Mutating a nanobody on the cysteine helix and lysine strand of a bacterial regulator

The target is a helix-turn-helix transcriptional regulator from Acidobacteriota, or possibly one domain of it. Proteins of this family typically bind DNA and switch genes on or off. The chain studied here reads: MGKLTDKEAAQIAKALGDPNRLAIYAQIARGEELYCGEICERHSISAATISHHLKVLTDLGLVTSRKEGLNVYYRSQPEKIAAYRKYLTELGGK

The binder is a nanobody, a single antibody domain that grips its target mostly with three loops, CDR1, CDR2 and CDR3. Residues in both chains are numbered straight along the sequence, not by an antibody scheme. The starting nanobody reads: QVQLVESGGGSVQAGGSLRLSCAASGSNSGNYFMAWFRQAPGKGREGVAVINLEPVYADAVKGRFTISQDNAKNTLYLQMNSLKPEDTAMYYCAAVPPSRAGDDLGSEGSWAYWGQGTQVTVSS

Computed backbone of the complex, before any changes:
Amino acid sequence: MGKLTDKEAAQIAKALGDPNRLAIYAQIARGEELYCGEICERHSISAATISHHLKVLTDLGLVTSRKEGLNVYYRSQPEKIAAYRKYLTELGGK
Amino acid sequence: QVQLVESGGGSVQAGGSLRLSCAASGSNSGNYFMAWFRQAPGKGREGVAVINLEPVYADAVKGRFTISQDNAKNTLYLQMNSLKPEDTAMYYCAAVPPSRAGDDLGSEGSWAYWGQGTQVTVSS
């Protein structure tokens, strides 16, 4: 679990600051592994918009995908969110 | 409801390239998973590429084929490079609302809407 720079922490904060993207992240983080159809069922926004949100989350390492045949499954990366929690804790004092 | 019309098929020599198009009309195509399937003579339809939340490819075409979308034109594309005789098949465009998708997007049973197909023939 690496230490986050100020720039990395800002990128995560910006990513999780969008209400739809936060809701998608939270859904994935509560499950063990979610099939792409399950993610789309839960949200009223289009699949294209969900795809954009997931790309932001995966580029930052908050979510990863696994492919099996023509299917895709999503999983949260607990190490990245833990690093962000630690960053925030250190801002609040020692 | 969505209607799908494929085009761009044809005959090419092995090693050649083709670009398939699938024009979607009707209701909001941004709310559909989209795919290309193919069917060789005497075989079932098999999944080639899916664009749902990200592009996914069958192993046989990975690195040679690219699936893409142009939302402004409601058009799905399949760029096919380094074509082989084994790629000879009728190619179909498919769509499904995510809420109605089956649990295996490689299976033709998971898809609700289909085009009429476009033939690709690759000669050696």

Nobody has tested these proteins in the lab: the structures, and every gain or loss in binding described below, come from computer models.

The site on the target has two parts with different characters. One is helical and mostly greasy or small: C36, G37, C40, A47, I50, S51 and L54, with the acidic E41 at hand. The other is made of strands and loops and is more polar: S65, K67, N71, V72, Y73 and Y74, plus Y35, G69 and L70. In the starting model, the nanobody's CDR1 places F33 against C36, G37 and C40. Its CDR2 places L53 among the greasy helix residues and E54 beside K67, where opposite charges can pair in a salt bridge. Its CDR3 runs past Y35 and N71.

Each design below changes one or two residues of the parent sequence, meaning the best design so far. A design becomes the new parent only if its computed binding goes up.

The first design is V56L/L105Q, one mutation in CDR2 and one in CDR3. Computed binding goes up, and this design becomes the parent sequence. V56 sits against the target's K67 and L70; L56 keeps both and also reaches N71 and V72. L105 rests on the target's Y35 and bonds to N71 through its backbone. Q105 gives up the Y35 contact but keeps the backbone bond, which does not depend on the side chain. The larger greasy side chain at 56 probably helps by covering more of the strand, but the two mutations were made together, so their shares are unknown.

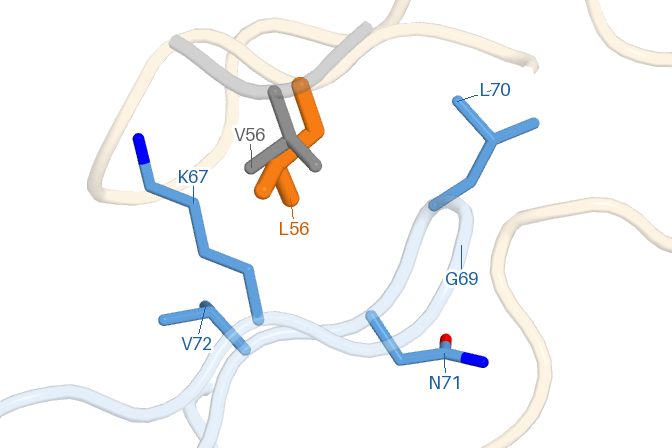
V56L in close-up, with the old side chain in gray, the new one in orange and the target's K67, G69, L70, N71 and V72 in blue. Throughout, dashed lines are the polar contacts of just the one model drawn; the discussion ignores those that don't recur across predictions.

Next comes P55I, in CDR2 between E54 and L56. Computed binding goes up again, and I55 is carried forward. The contacts at the site itself say little about why, since both the proline and the isoleucine only just come near the target's K67. The differences appear at neighboring positions: the binder's E54 now rests against K67, and D104 in CDR3 forms a hydrogen bond to N71. Swapping a rigid proline for isoleucine may let the loop settle differently, but that is a guess.

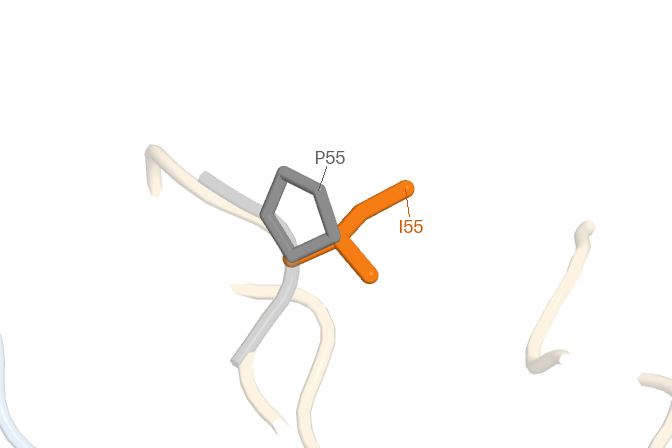
P55I in close-up, where no target residue is close enough to be drawn.

D104N changes one CDR3 residue, replacing an acid with its uncharged amide of nearly the same size. Computed binding stays about level, so the parent sequence keeps D104. The aspartate's hydrogen bond to the target's N71 disappears, and N104 merely sits near that residue. Losing the bond without a visible penalty suggests that it contributes little in the model.

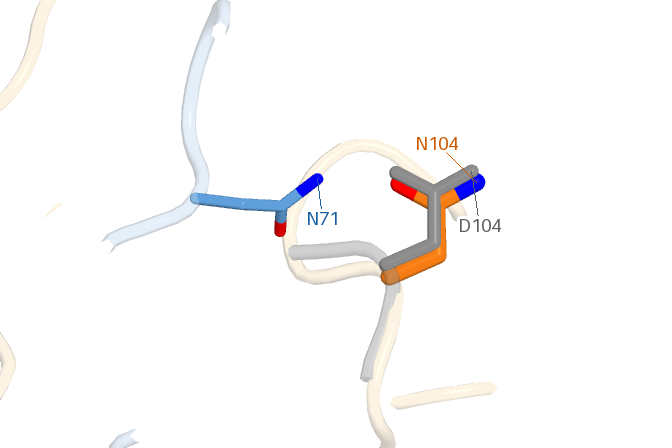
D104N in close-up, with the target's N71.

L53F/E54S changes two neighbors in CDR2. Computed binding falls a long way, and the parent sequence stands. L53 is surrounded by the target's C36, C40, A47, I50, S51, L54 and Y74, and its backbone bonds to S51. F53 touches all the same residues but loses the backbone bond. At the next position, E54 has a salt bridge with K67, a hydrogen bond to Y74, and packing against K67, V72 and Y74. S54 keeps only a hydrogen bond to K67 and contact with V72. Elsewhere, the binder's F33 loses C40 and S99 loses E41. Serine has no charge to offer the lysine, which likely hurts, though this pair cannot show how much each mutation costs.

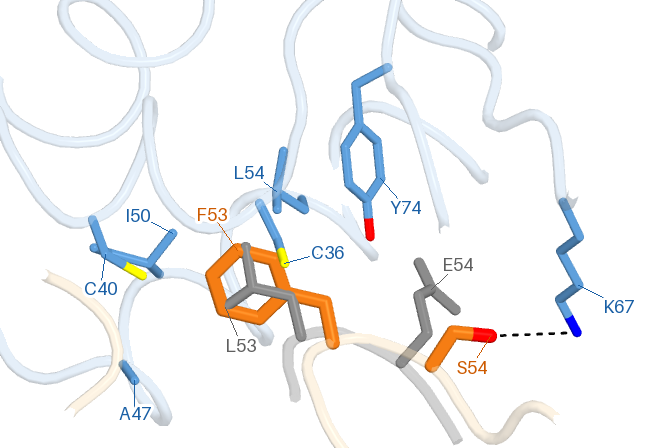
L53F/E54S in close-up, with the target's C36, C40, A47, I50, L54, K67 and Y74.

F33Y/Y57K pairs a CDR1 mutation with one in CDR2. The model predicts much weaker binding, and neither change is kept. In the parent sequence, F33 lies against the target's C36, C40 and A47, while Y57 only skirts G69 and L70. With both mutations in place, the model no longer settles on a trustworthy way for the two proteins to dock, so there are no new contacts to read. Tyrosine is phenylalanine plus a polar hydroxyl, which may sit badly against such a greasy patch. The lysine at 57 could also be responsible, and this design does not separate them.

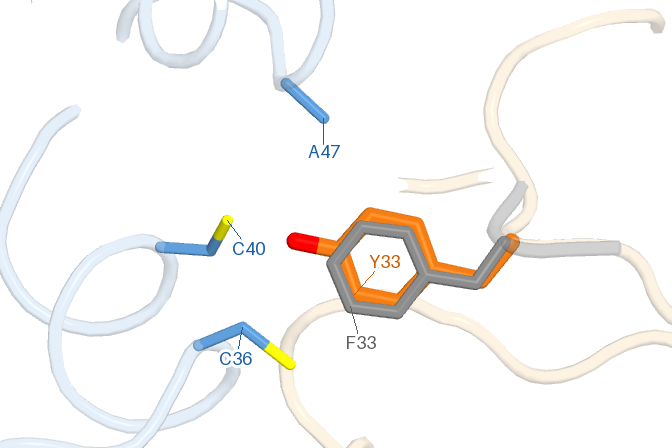
F33Y laid onto the earlier design's pose, with the target's C36, C40 and A47.

E54Y replaces the CDR2 glutamate with a large aromatic residue. It comes with a large drop in computed binding, and E54 stays. The glutamate had been paired with the target's K67, bonded to Y74 and packed against K67, V72 and Y74. The model cannot place the tyrosine version with any confidence. Here the mutation stands alone, so the loss belongs to position 54. The likeliest reason is that tyrosine, for all its size, carries no negative charge to answer the lysine.

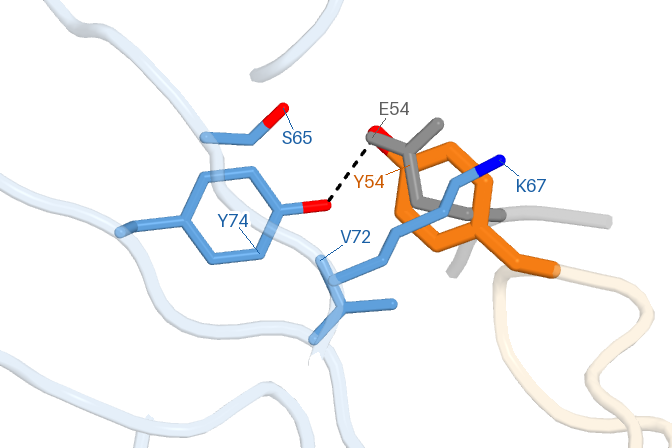
E54Y in close-up, with the target's S65, K67, V72 and Y74.

F33Q/G106P returns to CDR1 and adds a change in CDR3. Computed binding goes down sharply, and the parent sequence is unchanged. F33 had its greasy contacts with the target's C36, C40 and A47, and G106 passed close to L70 and N71 without really pressing on them. The docking again becomes too uncertain to interpret. Glutamine is polar and lacks an aromatic ring, so it is a poor match for the cysteine and alanine surface. Proline is also much stiffer than glycine, and the blame cannot be divided.

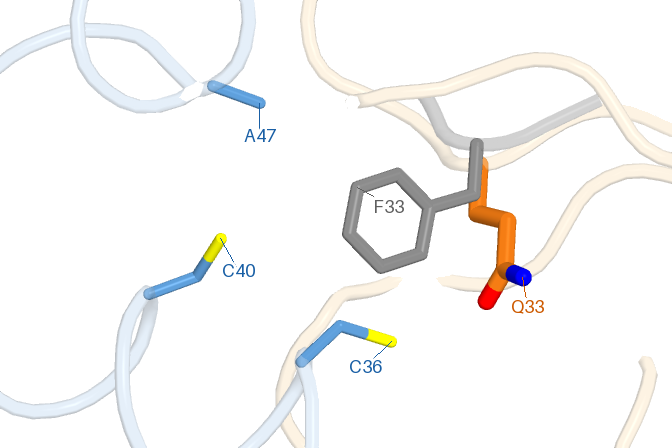
F33Q laid onto the earlier design's pose, with the target's C36, C40 and A47.

Q105D/G106Y changes two adjacent CDR3 residues. Predicted binding drops steeply, and both original residues remain. Q105 holds the target's N71 through its backbone, and G106 lies close to L70 and N71. The mutated loop gets no dependable placement, so the fate of the backbone bond is unknown. A bulky tyrosine where there was no side chain at all may crowd this tight spot, although the new charge at 105 could matter too.

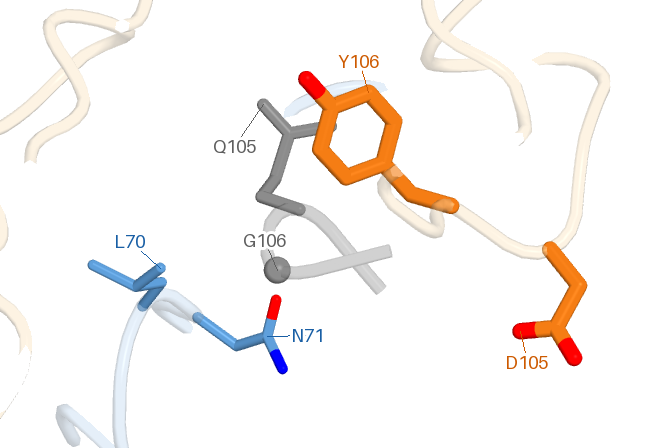
Q105D/G106Y laid onto the earlier design's pose, with the target's L70 and N71.

A101L puts a larger greasy side chain in CDR3. Computed binding goes down, though less severely than in the designs that lose their docking, and A101 stays. The alanine sits at the edge of contact with the target's Y35 and G37. The leucine comes near C36 as well, yet makes no firm contact with any of the three. Meanwhile the binder's F33 loses its packing on C36. A plausible reading is that the extra bulk intrudes on the space F33 was using.

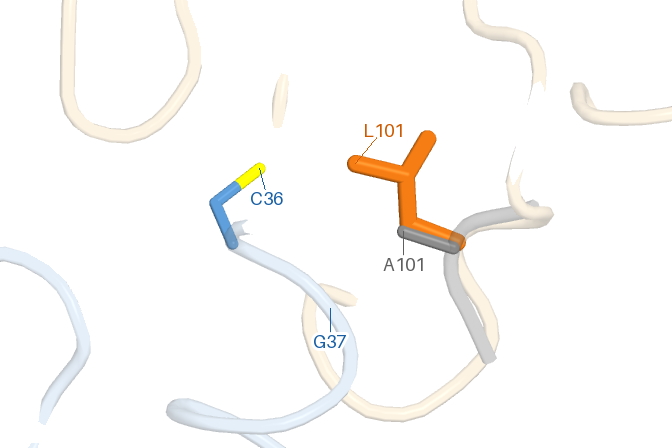
A101L in close-up, with the target's C36 and G37.

D103E/A112D is another CDR3 pair. Computed binding goes up, and the design becomes the parent sequence. D103 rests on the target's Y35. E103, which has the same charge on a slightly longer side chain, touches both Y35 and Y73 and forms a hydrogen bond to Y73. Position 112 has no steady contact with the target before or after. The binder's D104 loses its hydrogen bond to N71 along the way. The added reach of glutamate offers a natural explanation, but D112 came with it, so an indirect contribution from that residue cannot be excluded.

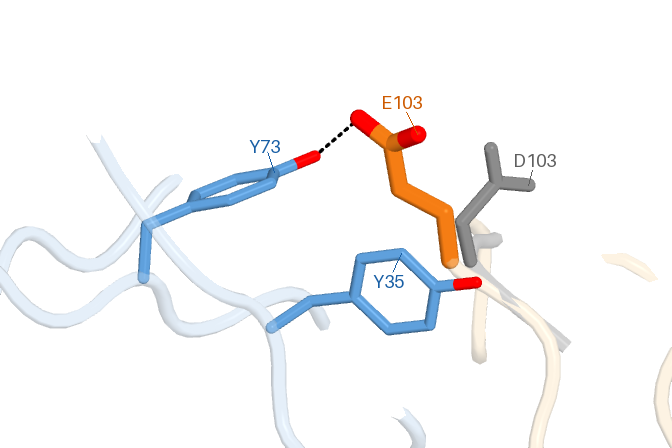
D103E in close-up, with the target's Y35 and Y73.

D104N is tried again, this time on the new parent sequence. Computed binding is essentially unchanged, and D104 remains. Both the aspartate and the asparagine hover near the target's N71 without a firm contact. With no clear interaction at stake, removing the charge would be expected to matter little.

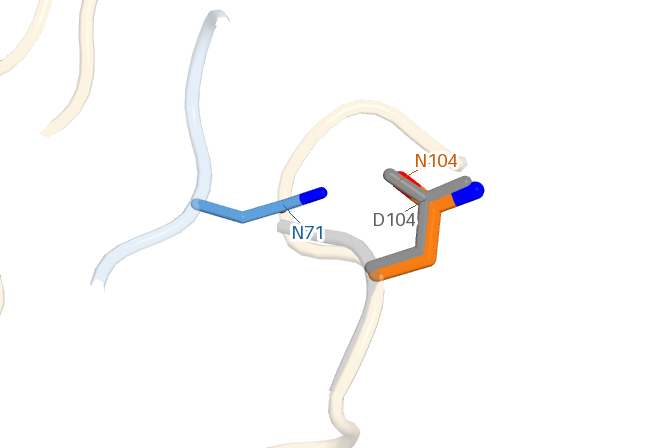
D104N in the newer parent sequence, with the target's N71.

S110D adds a negative charge further along CDR3. The model sees no real difference in binding, so S110 is kept. Neither residue makes steady contact with the target, which fits a neutral result.

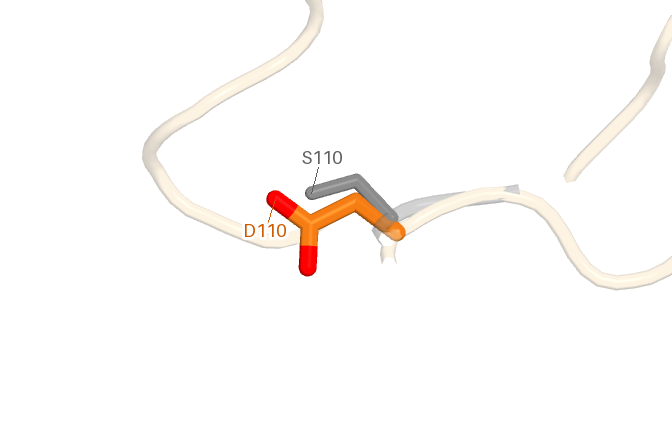
S110D in close-up, where no target residue is close enough to be drawn.

L56F enlarges the CDR2 residue that faces the strand. Computed binding falls heavily, and L56 stays. The leucine packs on the target's K67, L70 and V72. The phenylalanine keeps all three and adds N71, so the site itself looks well filled. The visible cost is next door but one, where the binder's E54 loses its packing on V72 and Y74. The bulkier ring probably disturbs the glutamate, which shares the same stretch of strand.

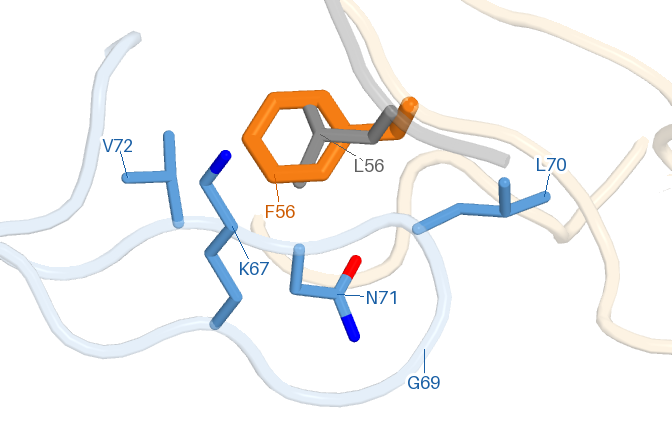
L56F in close-up, with the target's K67, G69, L70, N71 and V72.

E54P/S99D joins a CDR2 mutation to one in CDR3. Computed binding goes down by a large margin, and the parent sequence holds. E54 had its salt bridge with the target's K67 along with its contacts to V72 and Y74, while S99 packed on E41. After the change, neither position can be placed reliably. Proline can neither pair with the lysine nor offer a side-chain hydrogen bond, and an aspartate near E41 sets two negative charges close together. Either could do harm, and the pair does not say which dominates.

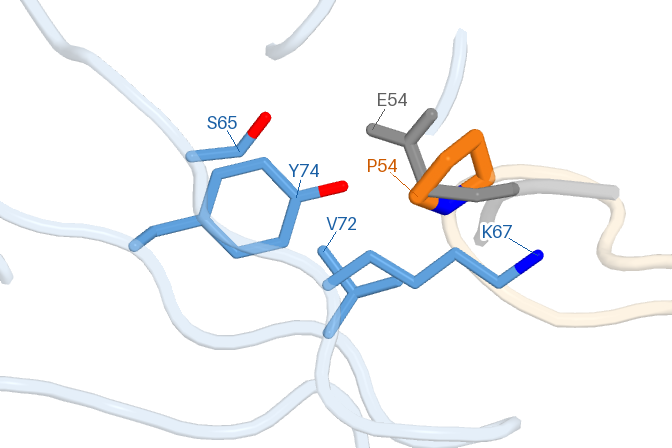
E54P in close-up, with the target's S65, K67, V72 and Y74.

A101L/D104H combines two CDR3 changes. Computed binding drops, clearly but not drastically, and neither mutation is adopted. L101 again lingers near the target's Y35, C36 and G37 without packing, and the binder's F33 again loses C36. H104 stays close to N71, much as D104 did. This repeats the pattern of A101L on its own, so crowding by the leucine is a reasonable suspect. What the histidine adds or subtracts remains unclear.

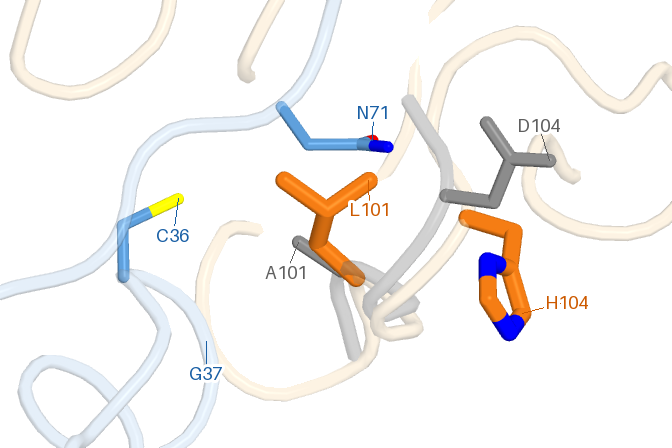
A101L/D104H in close-up, with the target's C36, G37 and N71.

G106F places a large aromatic side chain at the CDR3 glycine. Computed binding goes down by a wide margin, and G106 is retained. The contacts alone would not suggest this: F106 packs on the target's G69 and L70, the binder's E103 gains a backbone hydrogen bond to N71, and Q105 now packs on L70 and N71. The contacts therefore do not explain the loss. A side chain this large may force the loop into a costly shape, but the model does not show that directly.

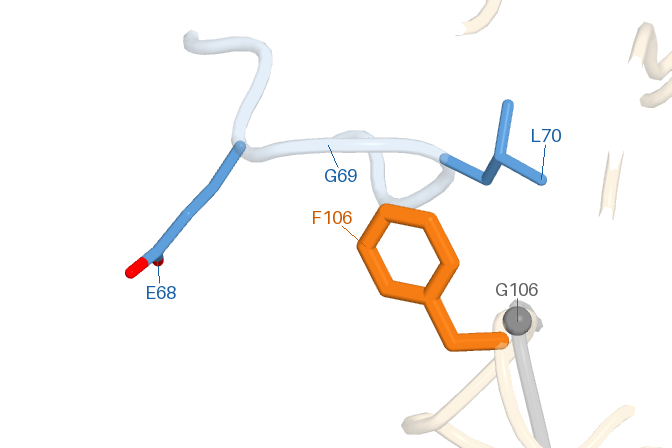
G106F in close-up, with the target's E68, G69 and L70.

The best design overall is therefore the one that carries V56L, L105Q, P55I, D103E and A112D, and its computed binding is far above that of the starting nanobody. Its sequence is: QVQLVESGGGSVQAGGSLRLSCAASGSNSGNYFMAWFRQAPGKGREGVAVINLEILYADAVKGRFTISQDNAKNTLYLQMNSLKPEDTAMYYCAAVPPSRAGEDQGSEGSWDYWGQGTQVTVSS

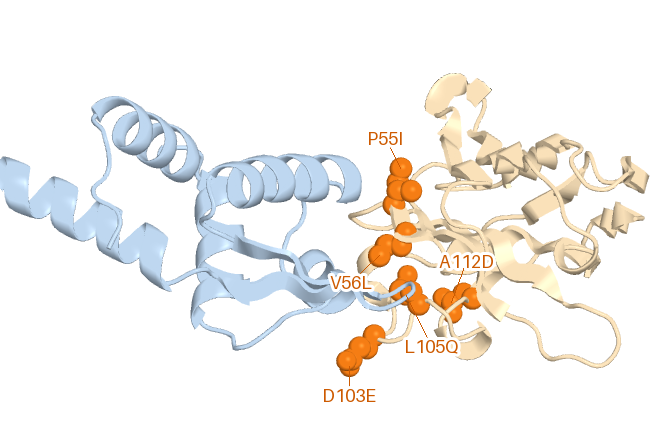
The whole final complex, with the target in pale blue, the binder in pale orange and the side chains that differ from the start shown as orange spheres.

What does this target want from a binder? On the helical side, the predictions favor greasy side chains that fit closely. F33 covers the target's C36, C40 and A47, and both attempts to put a more polar residue there lost heavily, though each came with a second mutation. L53 fills the pocket lined by C36, C40, A47, I50, S51, L54 and Y74. Leucine is the safe choice, but phenylalanine was only tried alongside the loss of E54, so its own effect is open.

On the strand side, the clearest need is a negative charge facing K67. E54 supplies it and also reaches V72 and Y74. Serine, tyrosine and proline all did far worse in its place, and tyrosine did so alone. Beside it, position 56 favors a medium-sized greasy residue: leucine came in with a gain, while phenylalanine, alone, was much worse. Isoleucine at 55 is favored over proline, for reasons the contacts leave unclear.

In CDR3, glutamate at 103 looks useful for reaching Y35 and Y73, with the caveat that it arrived together with D112. Position 105 holds N71 through its backbone; glutamine is acceptable there, while aspartate appeared only in a failing pair. Small residues suit 101 and 106. Leucine at 101 was worse each time, and phenylalanine at 106 was far worse despite its added contacts. Positions 104 and 110 tolerate the single changes tried, so they offer little to gain from those swaps.

The broader lesson is that more contact is not always better. The predictions favor keeping the greasy anchors and the charge pair intact, adding reach where there is room, and avoiding bulk where the loops run close to the target.